The problem at this site is how to cover a greasy surface that has acidic groups set into it. The target, a PemK/MazF family toxin from a type II toxin-antitoxin system of Ignavibacteriota, presents a helix rich in small hydrophobic side chains, interrupted by carboxylates that are costly to bury without a partner. All structures and binding outcomes here are computed, and none comes from an assay.

Target sequence: MSRIDPVPPKYGEVWLVESREEESASDLWPAVVISSDAMEQMPLRLVAKIKNFQKGSGLWCVEVPQEKSSGLDQPAVVDAMQICSIETGRCRKRLGRLPADCMVEVAAAVAILVEHE

Starting binder, a 66-residue minibinder: EEEEASEEEEESERELRRLVMRLIRAVARGEDEETIRRLMEELEEQGMDPDRVERIYRYALAAKNR

The binder's first and third helices lie against the target's helical stretch from Ala100 to Ile112. Each step is compared with the parent sequence, the best design up to that point.

## Step 1: V20A

Incorporating V20A is predicted to boost affinity. In the binder's first helix, Val20 rests against the target's Val104, which alanine only grazes. The binder's Met21 leaves the target's His116 for Ala107 and Ala111, so the smaller residue may let the helices settle together better. That apparently outweighs the binder's Arg17 losing the target's Tyr11, and its Asp49 nearing the like-charged Asp101. The swap is kept.

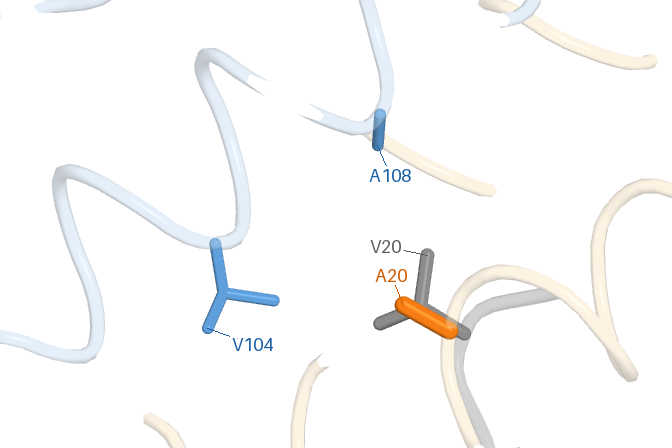
V20A beside the target's Val104 and Ala108, with the old side chain gray, the new one orange and target residues blue. Only one of the repeated predictions is pictured each time, with dashes for its possible hydrogen bonds; the discussion ignores those that don't recur across predictions.

## Step 2: E13D and R66K

With E13D and R66K, the binder is likely to hold more loosely than the parent sequence. Asp13, in the first helix, still meets the target's Ala100, and the binder's Arg17 regains Tyr11. At the binder's tail, however, lysine drops the salt bridge Arg66 makes with the target's Glu115. Either that loss or aspartate's poorer helix propensity could be responsible. Both swaps are discarded.

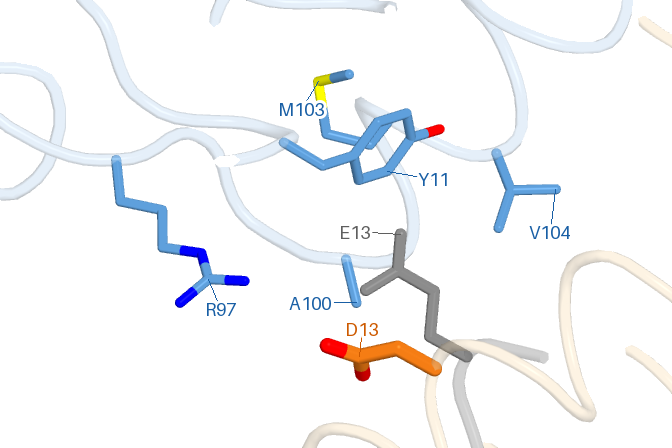
E13D with the target's Tyr11, Arg97, Ala100, Met103 and Val104.

## Step 3: M48H

Predicted binding after M48H is much weaker. From a binder loop, Met48 lies across the target's Asp101 and Val104; with histidine, no reliable placement of the binder emerges. A stiff, polar ring probably cannot follow this surface as flexible methionine does. Met48 stays.

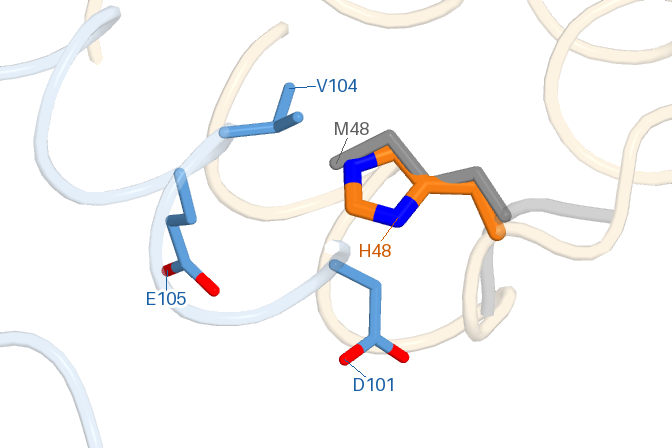
M48H near the target's Asp101, Val104 and Glu105.

## Step 4: R25L

Carrying R25L, the binder is expected to bind less readily. Arg25 in the first helix leans on the target's Glu117, whereas leucine merely brushes it and His116. The binder's Met21 also slips off the target's Ala107. A bulky hydrocarbon may be ill suited to this polar edge, and the swap is dropped.

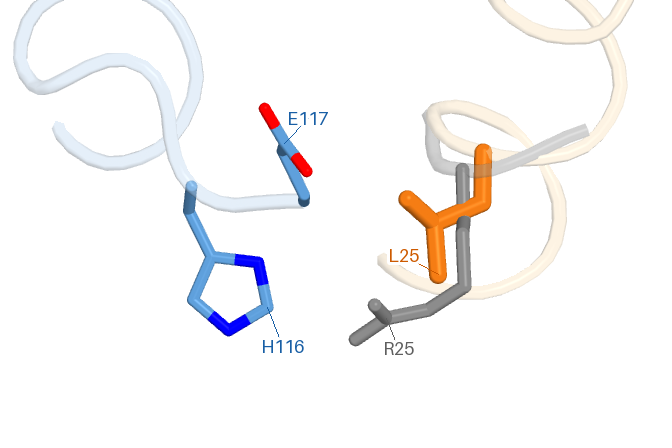
R25L next to the target's His116 and Glu117.

## Step 5: L16M and R25L

Incorporating L16M with R25L should reduce affinity, by the prediction. Both sit in the first helix. Leu16 skims the target's Val104, and methionine skims it and Ala100. This time Leu25 does nestle against the target's His116 and Glu117, but the binder's Arg66 loses its salt bridge to Glu115. Methionine offers no evident rescue, so the parent sequence stands.

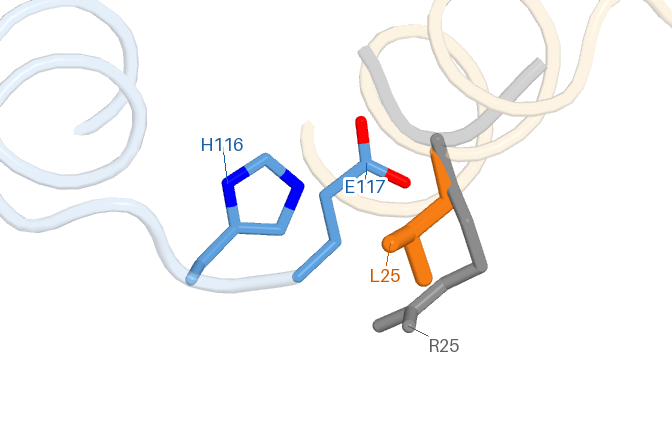
R25L, here accompanying L16M, with the target's His116 and Glu117.

## Step 6: D49E and A60R

D49E plus A60R gives a binder likely to be far looser than the parent sequence, with no dependable bound arrangement. Before the swaps, the binder's loop residue Asp49 lies near the target's Asp101, and Ala60 in the third helix just reaches the target's Ile112. Glutamate preserves a repulsive charge, while arginine may crowd a hydrophobic spot. This step cannot separate the effects, and neither swap is kept.

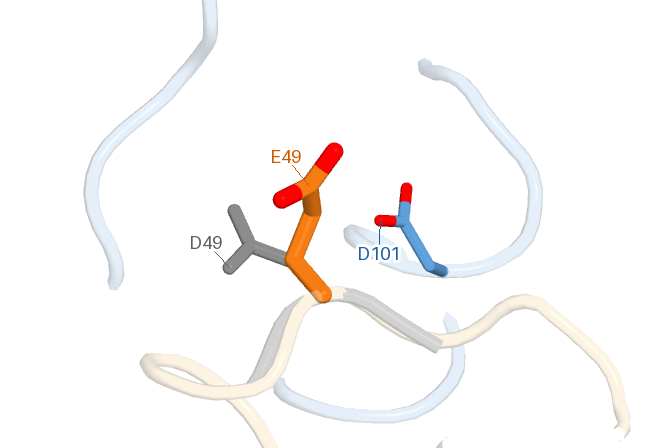
D49E and the target's Asp101.

## Step 7: Y59R

Modelled binding after Y59R is much stronger. Tyr59, in the binder's third helix, touches the target's Leu59, Trp60, Ala109 and Ile112 and hydrogen-bonds to Glu105. Arginine gives up Ile112 but keeps the other packing, forms a salt bridge with Glu105, and hydrogen-bonds to the backbone of the target's Leu59 and Cys61. Its aliphatic stem seems to replace much of the ring, while its charged tip satisfies both carboxylate and backbone. Y59R joins the parent sequence.

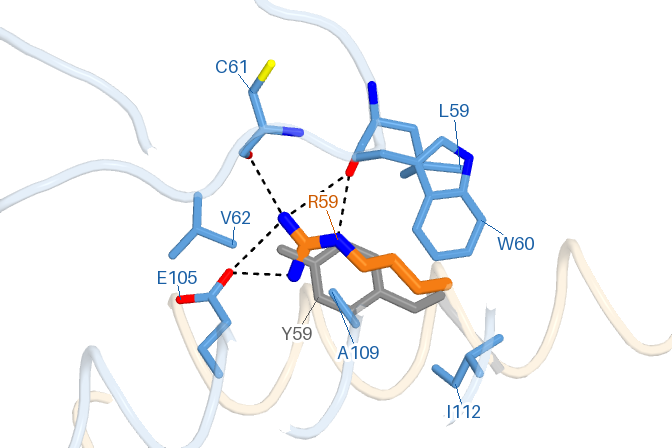
Y59R among the target's Leu59, Trp60, Cys61, Val62, Glu105, Ala109 and Ile112.

## Step 8: R17E

With R17E, the binder is predicted to engage the target less readily. Arg17 in the first helix lies against the target's Val104; glutamate trades that for a hydrogen bond to Tyr11. The new bond may not repay the lost packing and the charge reversal near an acidic surface. Arg17 remains.

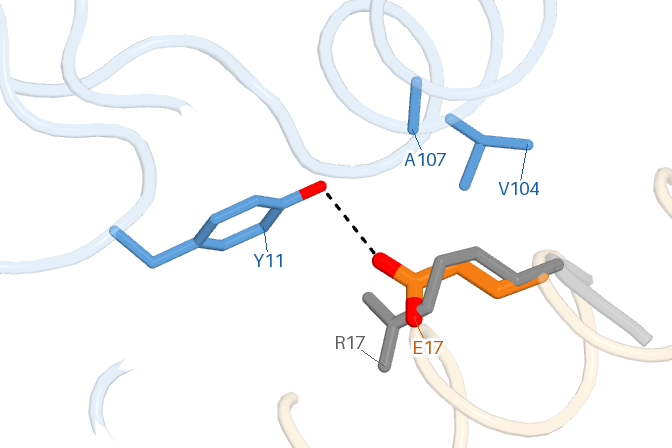
R17E with the target's Tyr11, Val104 and Ala107.

## Step 9: I24V and R25G

Incorporating I24V and R25G is expected to raise affinity. These first-helix neighbors both shrink: Val24 keeps the target's Ile112 but releases Ala108, and Gly25 scarcely reaches Glu117. The binder's Arg17 gains the target's Ala107, while its Leu16 loses Val104. Less bulk may again let the helix sit better, though neither swap can be credited alone. Both are carried forward.

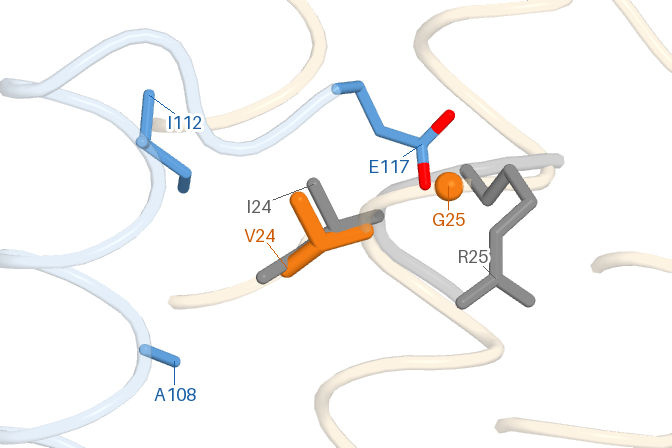
I24V and R25G facing the target's Ala108, Ile112 and Glu117.

## Step 10: A60Y

A60Y leaves the binder likely much looser than the parent sequence. Tyrosine in the third helix presses on the target's Ile112, which alanine hardly meets. The binder also gains a salt bridge from Glu13 to the target's Arg97, and packing from Leu16 to Val104 and Met21 to Ala107. These contacts do not explain the decline; the ring may strain the binder's own fold. Ala60 stays.

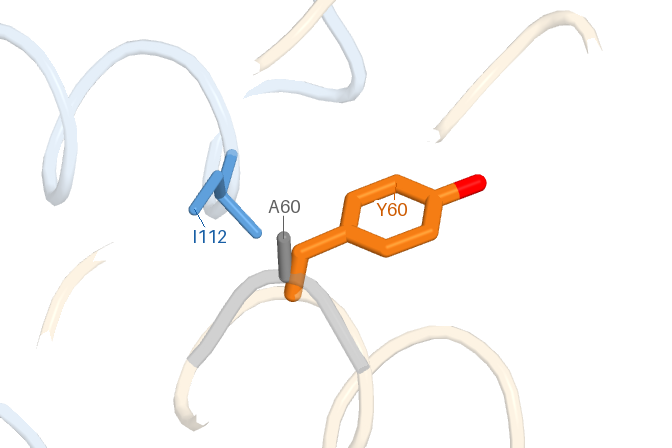
A60Y beside the target's Ile112.

## Step 11: A63V

Computed binding after A63V is about the same. Late in the third helix, Ala63 only grazes the target's Ile112, while valine contacts both it and Trp60. The binder's Leu16 also regains the target's Val104. Valine's lower helix propensity may offset the added packing. The parent sequence is unchanged.

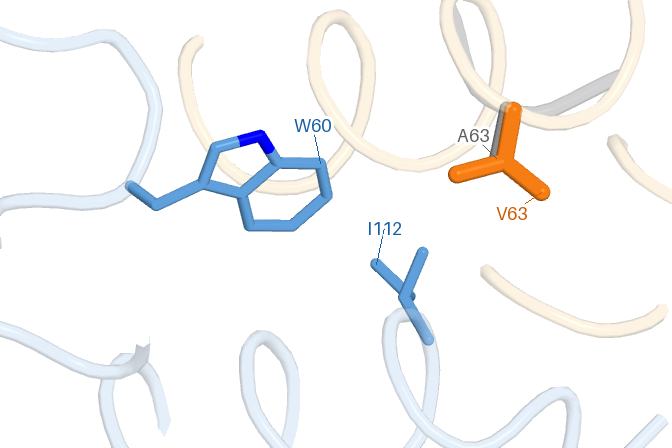
A63V near the target's Trp60 and Ile112.

## Step 12: R59D and A60Q

Given R59D and A60Q, the binder is expected to bind far less readily, and its position becomes uncertain. In the third helix, aspartate cannot supply Arg59's backbone hydrogen bonds and would repel the target's Glu105. Glutamine adds polar bulk where the binder's Ala60 borders the target's Ile112. Either could be damaging, and both are dropped.

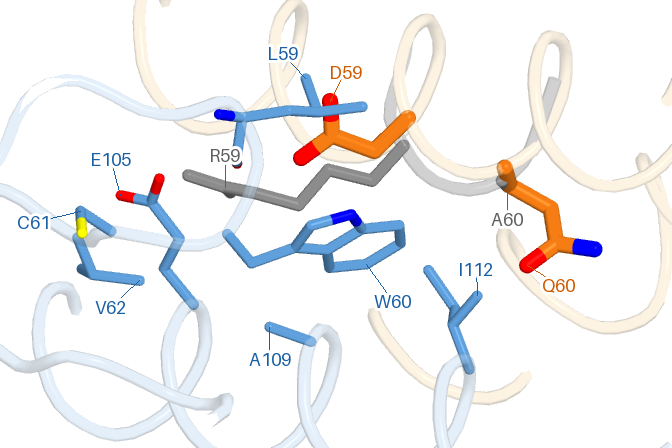
R59D and A60Q, laid onto the earlier design's pose, with the target's Leu59, Trp60, Cys61, Val62, Glu105, Ala109 and Ile112.

## Step 13: E13A and I56L

Incorporating E13A and I56L is predicted to lower affinity. Alanine in the first helix loosens Glu13's contact with the target's Ala100 and only skims Val104. In the third, Leu56 keeps the target's Glu105 but misses Ala108, which isoleucine reaches. The binder's Leu16 gains the target's Asp101 as Arg17 loses Ala107. Poorer packing at either swapped position is a plausible cause, and neither swap is kept.

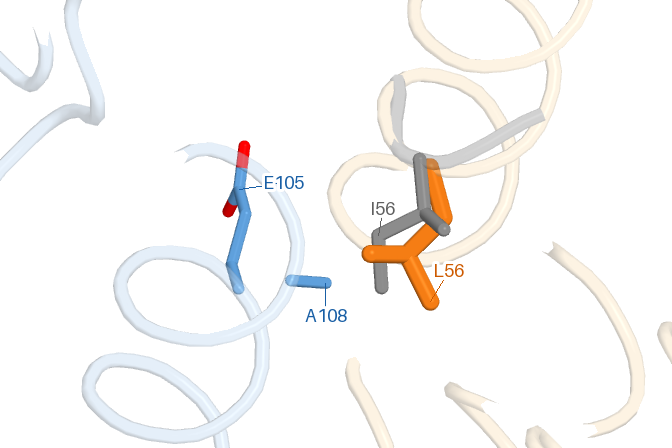
I56L against the target's Glu105 and Ala108.

## Step 14: R59P

R59P makes the binder likely far looser than the parent sequence, and no trustworthy complex forms in the model. Proline cannot reproduce Arg59's bonds to the target's Glu105 and nearby backbone. Lacking an amide hydrogen, it probably also disrupts the binder's third helix. Arg59 is retained.

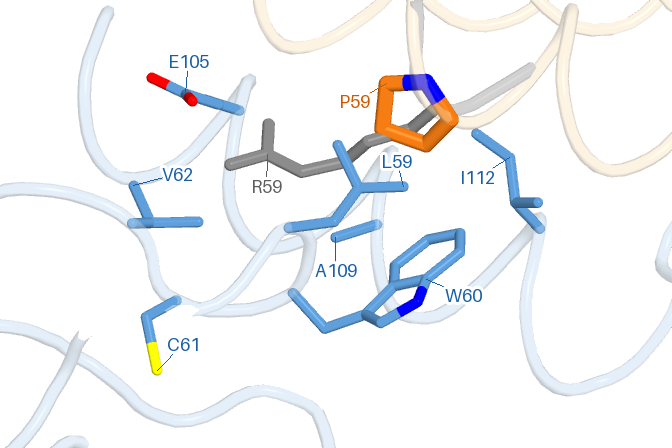
R59P, laid onto the earlier design's pose, amid the target's Leu59, Trp60, Cys61, Val62, Glu105, Ala109 and Ile112.

## Step 15: R52L

Predicted binding after R52L is far weaker. Arg52, early in the third helix, forms salt bridges with the target's Asp101 and Glu105, hydrogen-bonds to the Glu63 backbone and touches Cys102. Leucine keeps only packing against Asp101 and Glu105, and the binder's Met48 loses Glu105. Covering carboxylates without balancing their charge is the likely cost. Arg52 stays.

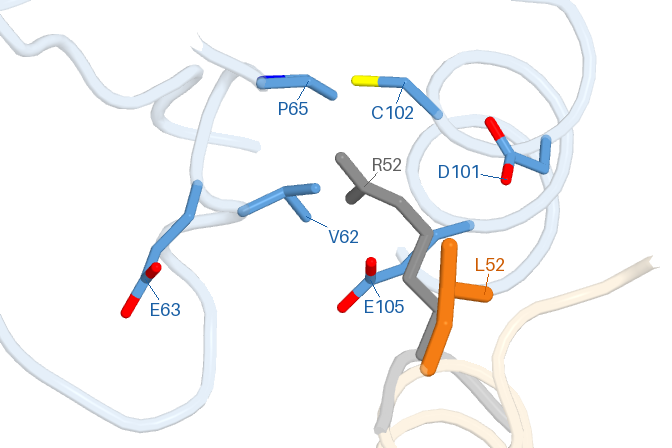
R52L with the target's Val62, Glu63, Pro65, Asp101, Cys102 and Glu105.

## Step 16: E13L and D49E

Bearing E13L and D49E, the binder is predicted to bind less readily. Leucine in the first helix meets the target's Ala100 just as glutamate does. In the binder's loop, Asp49 now only skirts the target's Asp101, but the longer glutamate brings its negative charge close. Repulsion is a reasonable suspect, although the swap is not isolated. Both are discarded.

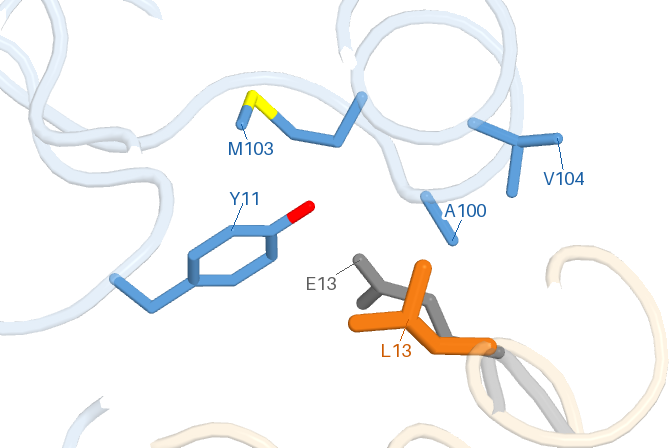
E13L with the target's Tyr11, Ala100, Met103 and Val104.

## What the predictions favor

The best design comes from step 9 and carries V20A, I24V, R25G and Y59R. It is predicted to bind far better than the start, with a confidently modelled interface.

Final binder: EEEEASEEEEESERELRRLAMRLVGAVARGEDEETIRRLMEELEEQGMDPDRVERIYRRALAAKNR

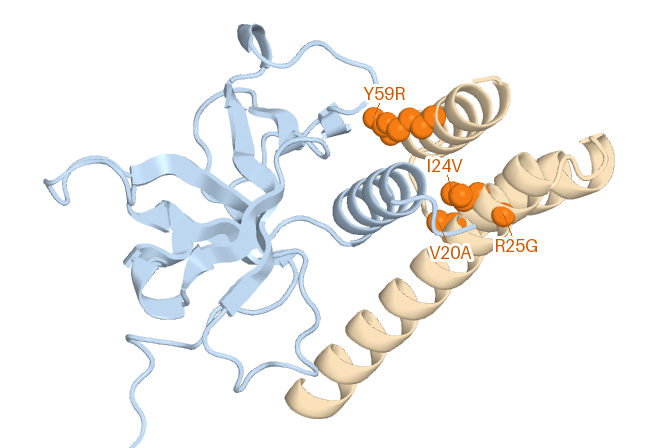
The whole final complex, with the target pale blue, the binder pale orange and side chains that differ from the start as orange spheres.

The predictions favor arginine at binder positions 52 and 59, where it pairs with the target's Asp101 or Glu105 and also bonds to backbone. The binder's Arg55 adds a salt bridge to Glu105, and Arg29 one to Glu117.

Along the target's hydrophobic helix, they favor fit over bulk: flexible methionine at binder positions 21 and 48, alanine at 20 and 60, and Val24 together with Gly25. The binder's Ile56, Arg17 and Glu13 complete the packing, while position 63 accepts alanine or valine.

They disfavor histidine at binder position 48, leucine at 25 or 52, glutamate at 17 and proline at 59. Large residues at 60 and acids reaching toward the target's Asp101 or Glu105 are also best avoided, though much of that evidence comes from paired swaps.